Biochemist: This ankyrin repeat protein offers a surface of exposed aromatic rings, glycine-rich helices and scattered polar groups. How does a helical minibinder cover the greasy parts while satisfying the polar ones?

The target sequence is: MVKECDEWAREHGCPWDASTCHGAAGGGHLEVLQWAREHGCPRDARTCAFAAGGGHLEVLQWAREHGCPWDASTCHGAAGGGHLEVLQWAREHGCPRDARTCE

The starting binder, 90 residues long, is: SDREEVEEIREELEELRELYEEEGVADYERLRRRAERLHGRIEAEIEVVREREESEEEEAALEALYILLARLSEMLTIAAMEKAAAAAAS

Structure prediction before any mutation:
Amino acid sequence: MVKECDEWAREHGCPWDASTCHGAAGGGHLEVLQWAREHGCPRDARTCAFAAGGGHLEVLQWAREHGCPWDASTCHGAAGGGHLEVLQWAREHGCPRDARTCE
Amino acid sequence: SDREEVEEIREELEELRELYEEEGVADYERLRRRAERLHGRIEAEIEVVREREESEEEEAALEALYILLARLSEMLTIAAMEKAAAAAAS
Repeated sequence: MVKECDEWAREHGCPWDASTCHGAAGGGHLEVLQWAREHGCPRDARTCAFAAGGGHLEVLQWAREHGCPWDASTCHGAAGGGHLEVLQWAREHGCPRDARTCE
Repeated sequence: SDREEVEEIREELEELRELYEEEGVADYERLRRRAERLHGRIEAEIEVVREREESEEEEAALEALYILLARLSEMLTIAAMEKAAAAAAS
């Protein structure tokens, strides 16, 4: 069930969409991400990619445990951000790769 | 009040969004520095709201702050990726 944006929040441009999950993951805000999921924020691979790009392994692990899909952008994000621990974890747990990150 | 502080934060985020729309990552360090300062302001206000009595009004303010924090973080993450892509193209 999707919780409606309250009148005050709607008046101030506060929609419920996938960017809420992406941003929470990229900022390392696990509590916010969990809350956004309960409010119907959609799951997509960018959530994992944002978590990896921000270097937030705890968030990435949580997302994967809760069925967040992922693709090569997750490893790309971790590599681009210089987050080697995250990249290693993602590779060890089956994160898809593309040819450009093959080294 | 909590809502007055939330509105000030929202205005600052909108200013940052306009800056990013106008300049992209041309002066990424300025964008990043301002974004990080606002991030800290939002986190501080979240703590203030959490320490107060729970009510529908405080819950709405906390919800708005969470959304603002997430939107700021999304913008900064996208900007960082754009900056990294520009560097790789050189």

Structural biologist: Mostly with its third helix, which runs from the target's Trp35 to its Phe50, while the second helix reaches target His29 and Glu31. All structures and effects of replacements here are computed, not measured. Each step is compared with the working design, the best so far.

Biochemist: Suppose I say H39E+I67L+T77S impairs recognition. True?

Structural biologist: Not true; predicted recognition improves greatly, and this becomes the working design. Glu39 keeps the hydrogen bond to target His29. Leu67 trades target Cys14 for Pro15 and still touches Trp16, while Ser77 stays against target Phe50, now joined by binder Met81. The first helix loses contacts with target Trp8 and His12. The third helix may sit better, but no single replacement can take the credit.

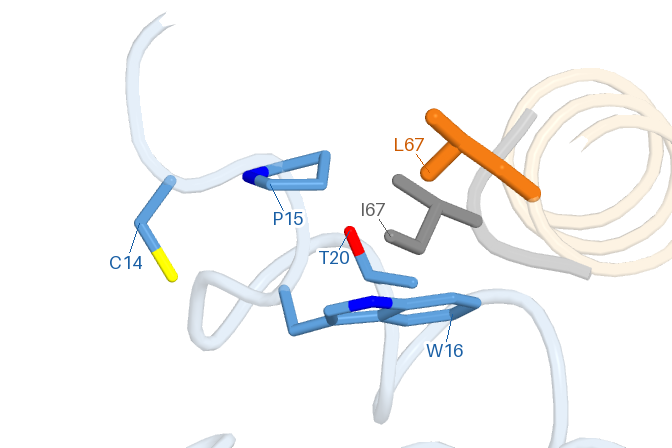
I67L beside target Cys14, Pro15, Trp16 and Thr20, with the old side chain gray, the new one orange and the target blue. In every panel, a dashed line is a polar contact in that particular model; the text follows the consensus of the predictions, so the two can differ.

Biochemist: What does E59M+Y66M+R71L do to binding?

Structural biologist: Negative, strongly so in the prediction, with no dependable placement of the binder. Glu59 and Arg71 only graze the target, but Tyr66 covers its Val32 and Trp35 and hydrogen-bonds to its Glu31. Methionine lacks both ring and hydroxyl, so I suspect that loss most.

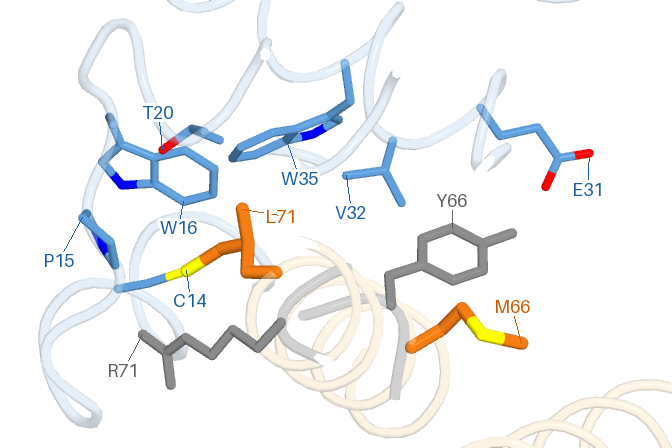
Y66M and R71L near target Pro15, Glu31, Val32 and Trp35.

Biochemist: Is E43T+S73Y harmful or helpful?

Structural biologist: Very harmful, apparently; the predicted docking becomes uncertain. Glu43 hardly reaches target His29, whereas Ser73 bonds to it and lies against target Gly23. A tyrosine probably cannot fit so close to the backbone.

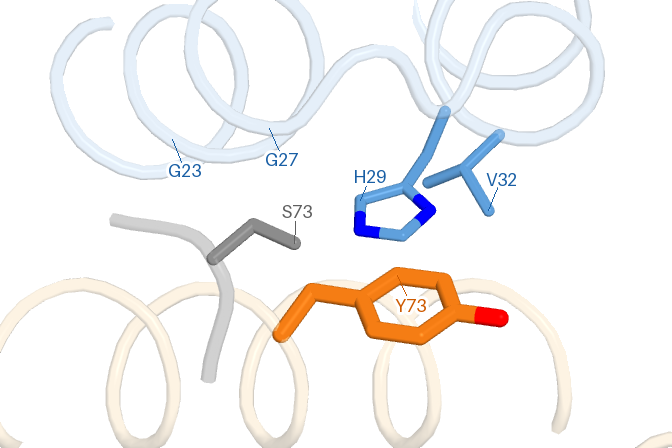
S73Y facing target Gly23, Gly27 and His29.

Biochemist: How would a binder carrying E59R+L67E+L69Q fare?

Structural biologist: Likely far worse than the working design, with no clear binding mode predicted. Leu67 covers target Pro15 and Trp16, and Leu69 leans on target His29. Polar groups there may give up water without finding partners.

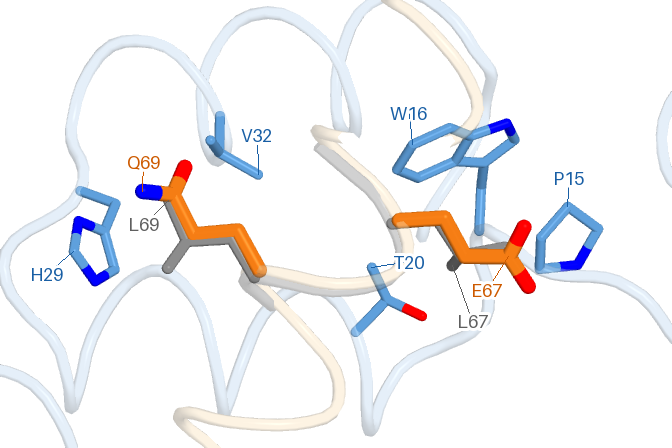
L67E and L69Q near target Pro15, Trp16 and His29.

Biochemist: Is S73Q+E74S+I78L neutral for binding?

Structural biologist: No, it is predicted to be severely detrimental, leaving the complex ill-defined. Glutamine may crowd target Gly23, serine shortens the side chain lying on target Ser19, and leucine reshapes the contact with target Phe50.

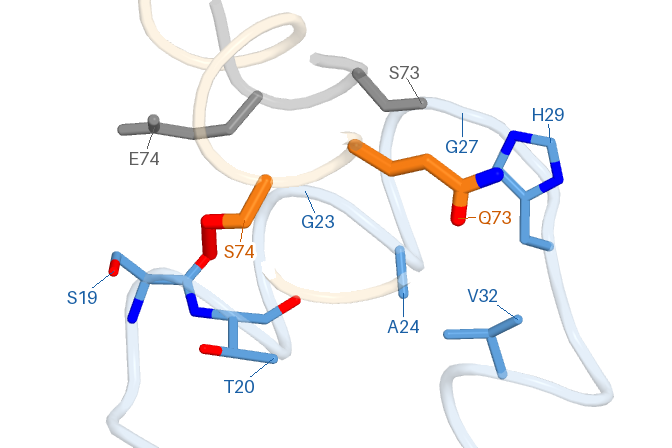
S73Q and E74S opposite target Ser19, Gly23 and His29.

Biochemist: Would R50Q+S73G impair recognition?

Structural biologist: No, predicted recognition improves, and both replacements enter the working design. Gln50 turns a salt bridge with target Glu31 into a hydrogen bond. Gly73 gives up the bond to target His29 and just brushes Gly23 and Gly27, while binder Ser77 gains a hydrogen bond to the backbone of target Gly26. Removing a side chain may let the helices settle together.

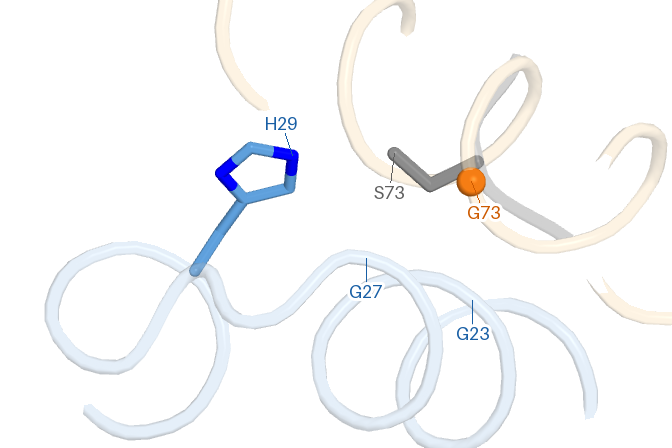
S73G across from target Gly23, Gly27 and His29.

Biochemist: What is the effect of E63R+L69I+S77A?

Structural biologist: Negative in the prediction, and the binder shifts. Arg63 escapes the like charge of target Glu4 and keeps Trp35, but loses its packing and hydrogen bond with Trp16. Ile69 still meets target His29. Ala77 has no hydroxyl for the target's Gly26 backbone, so either lost bond could matter.

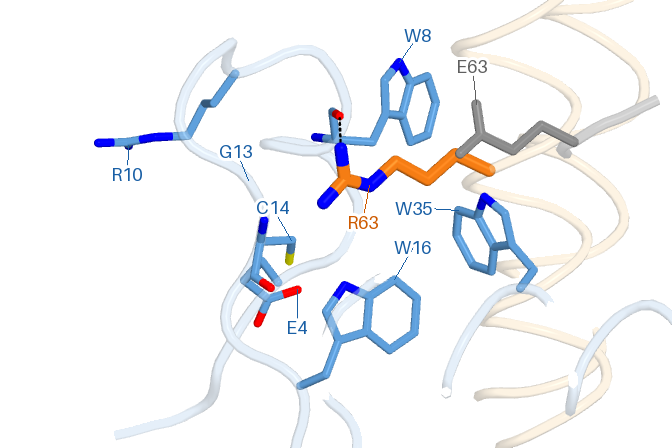
E63R among target Glu4, Trp16 and Trp35.

Biochemist: Does Y66F+L69G+M81V help or harm?

Structural biologist: It appears to harm badly, with no reliable complex predicted. Phenylalanine cannot hydrogen-bond to target Glu31, glycine removes the cover on His29, and valine has less reach toward Phe50. Keeping the ring at binder position 66 is not enough in this company.

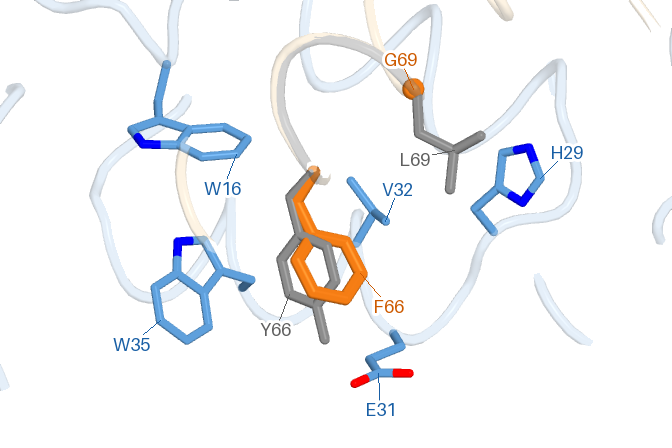
Y66F and L69G near target His29, Glu31 and Trp35, with the variant laid onto the earlier design's pose.

Biochemist: And if the binder carried L69Y+A70Q?

Structural biologist: Expect far weaker binding, with no settled orientation. Leu69 rests on target His29 and Ala70 on target Thr20. Enlarging both plausibly props the helix off the surface.

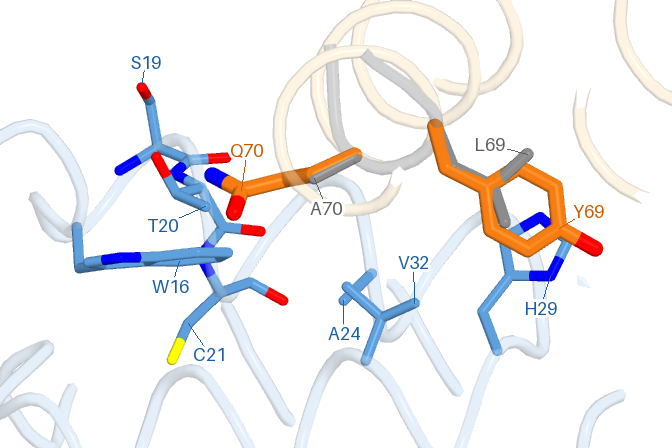
A70Q and L69Y near target Thr20 and His29, overlaid on the earlier design's pose.

Biochemist: Is E59M+A70G+E74L a neutral change?

Structural biologist: No, the predicted loss is large, and the docking is doubtful. Position 59 is peripheral, but glycine removes the methyl touching target Thr20 and may loosen the helix. Leucine also brings a nonpolar tip toward target Ser19, where Glu74 lies.

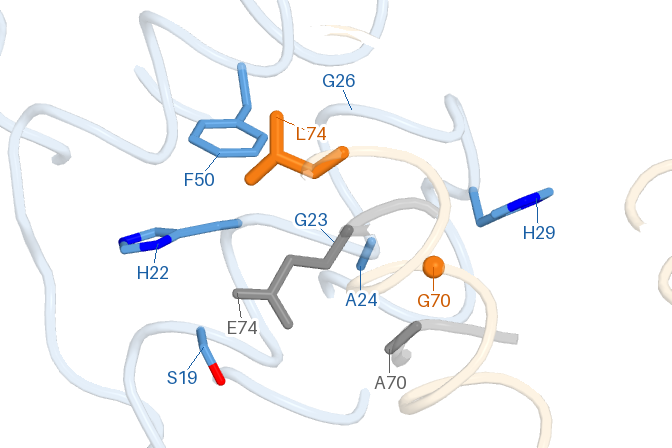
E74L and A70G near target Ser19, Gly23 and Ala24, overlaid on the earlier design's pose.

Biochemist: Y66E+L67V+M81I impairs recognition: true or false?

Structural biologist: True, severely, as predicted; no convincing arrangement emerges. Glu66 would put a negative charge where tyrosine bonds to target Glu31. The beta-branched valine and isoleucine may also fit target Pro15 and Phe50 less well than leucine and methionine.

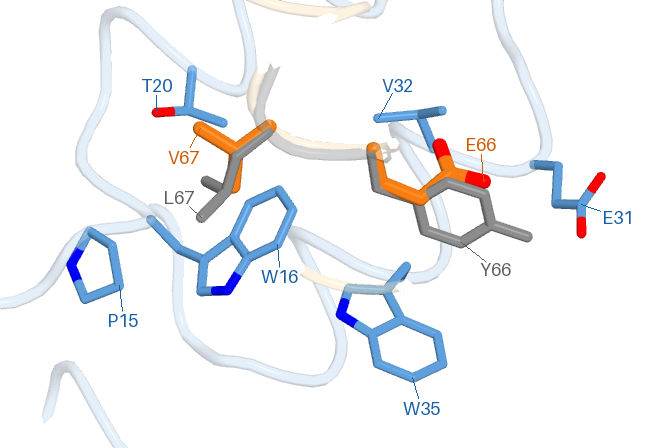
Y66E and L67V near target Pro15, Trp16, Glu31 and Trp35, overlaid on the earlier design's pose.

Biochemist: Your word for L62F+E63L+E74Q?

Structural biologist: Negative, by a wide predicted margin. Leu63 touches target Trp8, Trp16 and Trp35 but cannot keep glutamate's hydrogen bond. Phe62 loses leucine's faint contact with target Trp35, and Gln74 moves from target Ser19 to Gly23. These contacts do not readily explain so large a drop.

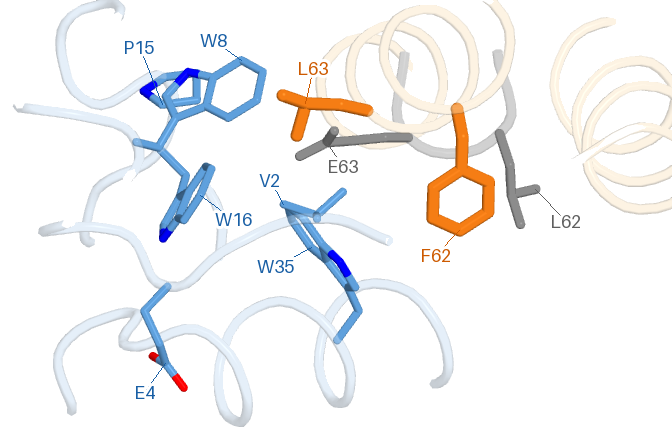
E63L and L62F near target Trp8, Trp16 and Trp35.

Biochemist: Is E39F+L69S+I78L helpful or harmful?

Structural biologist: Very harmful, it seems, with the predicted placement unresolved. Target His29 would lose both its hydrogen bond from Glu39 and its cover from Leu69. That is a plausible cause, though Leu78 also alters the contact with target Phe50.

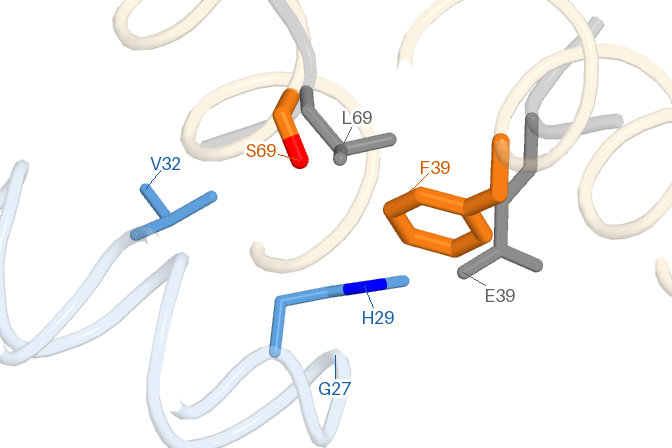
E39F and L69S around target His29, with Gly27 and Val32 nearby.

Biochemist: How would Q50H+R71V+G73N compare with the working design?

Structural biologist: Far worse, by prediction. His50 loses the bond to target Glu31, and Val71 no longer reaches target Pro15. Asn73 packs against target Gly23 and Gly27 and bonds to His29, yet binder Ser77 loses its backbone bond to Gly26. Filling that space may hold the helices apart.

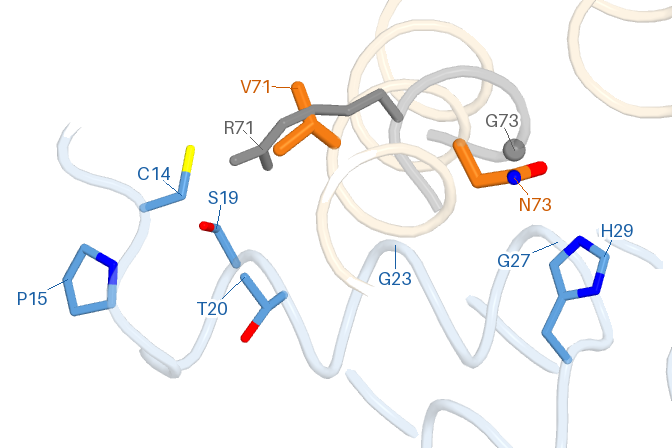
G73N and R71V near target Pro15, Gly23, Gly27 and His29.

Biochemist: Does E63R+L69T+M81I leave binding unchanged?

Structural biologist: No, predicted binding falls sharply, and the geometry is uncertain. Arginine again displaces the glutamate bonded to target Trp16, while threonine offers His29 less hydrocarbon and isoleucine alters the fit on Phe50. Their shares cannot be separated.

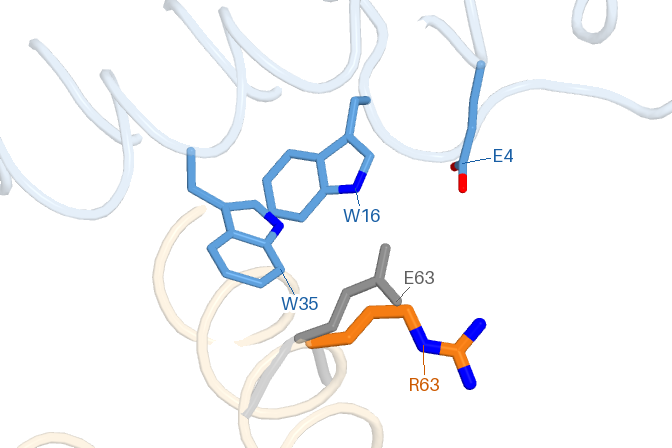
E63R near target Glu4, Trp16 and Trp35, overlaid on the earlier design's pose.

Biochemist: Is it true that E43F+E63S+S77G impairs recognition?

Structural biologist: True; the predicted damage is large, with no trustworthy docking. Phe43 adds bulk near target His29, Ser63 is probably too short for target Trp16 and Trp35, and Gly77 drops the side chain serving target Gly26 and Phe50.

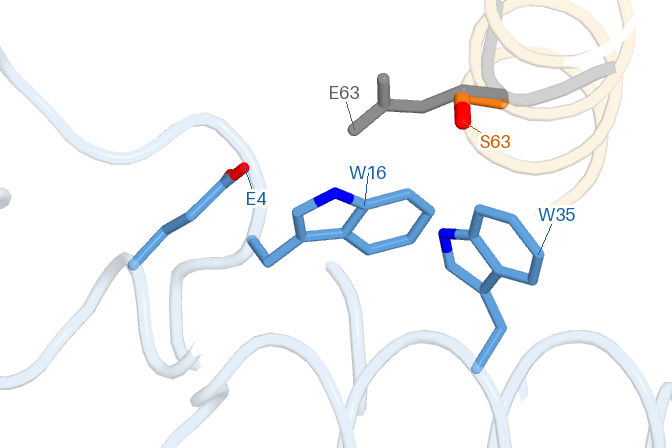
E63S near target Glu4, Trp16 and Trp35, overlaid on the earlier design's pose.

Biochemist: What effect does A35G+Q50K+A80R have?

Structural biologist: Positive in the prediction, and all three join the working design. Lys50 restores a salt bridge to target Glu31. Arg80 reaches the backbone of target Gly53, where alanine has no stable contact. Binder position 35 stays clear of the target. The new polar links may outweigh the contacts that Glu63 and Leu67 lose with target Trp16.

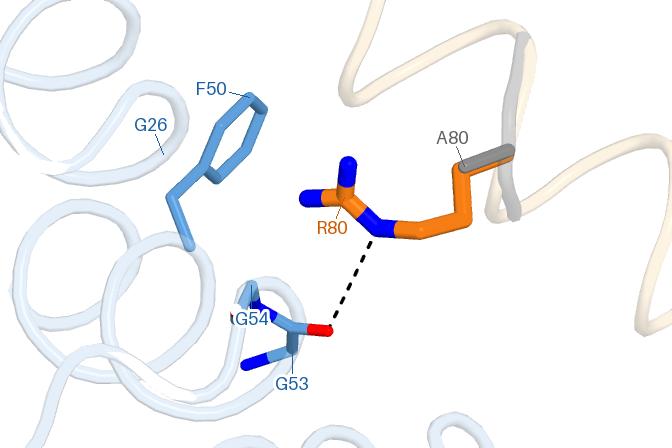
A80R near target Gly26, Phe50, Gly53 and Gly54.

Biochemist: Is G73S+E74A+R80S harmful or helpful?

Structural biologist: Apparently very harmful to predicted binding, and the binder moves. Ser73 regains target Gly23 and His29, but Ala74 only skims Ser19 and Ser80 lets go of Gly53. Binder Arg71 also loses a bond to target Thr20, and Ile78 leaves target Phe50, suggesting that the helix is unseated.

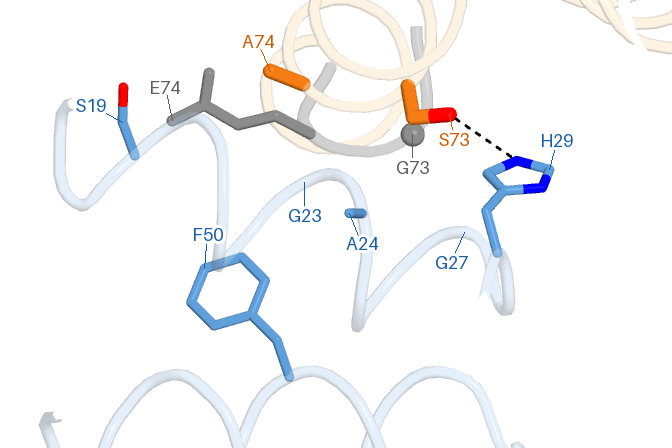
G73S and E74A near target Ser19, Gly23 and His29.

Biochemist: How would the binder fare with E43Q+R80K+A84V?

Structural biologist: Likely on par, so the working design stands. Gln43 remains marginal at target His29. Lys80 keeps the bond to target Gly53 and adds one to His83, while Val84 picks up target Gly80. Those additions bring no evident predicted gain.

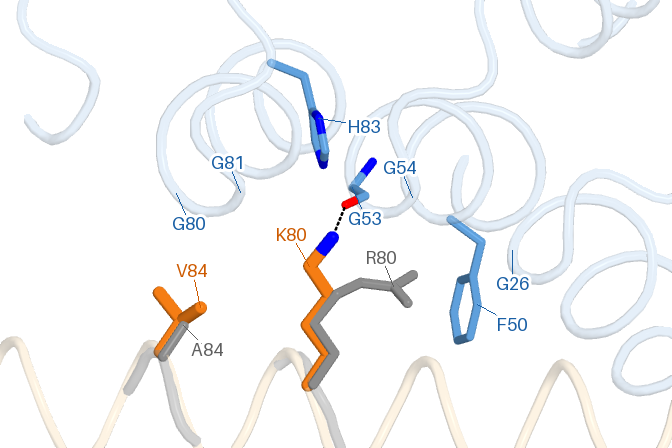
R80K and A84V near target Gly53, Gly80 and His83.

Biochemist: Which design comes out best overall?

Structural biologist: The one carrying A35G+H39E+R50K+I67L+S73G+T77S+A80R. It is predicted to bind far better than the start, with a confidently modelled interface.

Its sequence is: SDREEVEEIREELEELRELYEEEGVADYERLRRRGERLEGRIEAEIEVVKEREESEEEEAALEALYLLLARLGEMLSIARMEKAAAAAAS

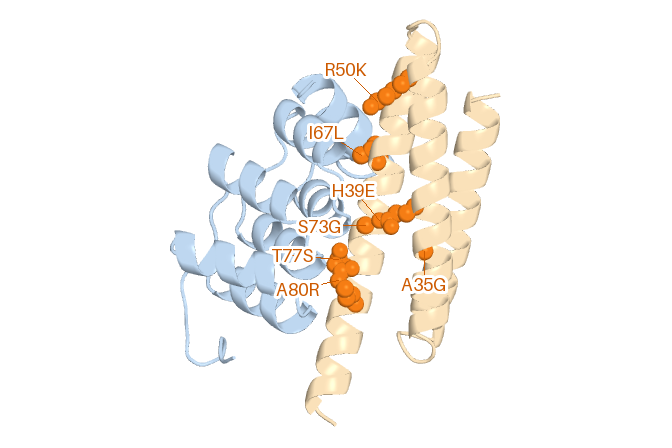
The final complex, with the target pale blue, the binder pale orange and side chains that differ from the start as orange spheres.

Biochemist: So what does this target want from a binder?

Structural biologist: The replacements come in groups, so preferences at single positions are inferences. The predictions favor a close-lying third helix with Tyr66 covering target Val32 and Trp35 and bonding to Glu31, and Glu63 also against Trp35. They favor leucines at 67 and 69 for target Pro15 and His29, and Ile78 and Met81 for target Phe50. Where the helices approach, they favor small residues: Ala70, Gly73 and Ser77, whose hydroxyl reaches the target's Gly26 backbone.

Around that core, they favor polar partners: Glu39 for target His29, Lys50 for Glu31, Arg71 and Glu74 near Ser19 and Thr20, and arginine or lysine at 80 for the Gly53 backbone. They disfavor bulk at 70 or 73, polar replacements for the two leucines, and losing Tyr66 or the hydroxyl at 77.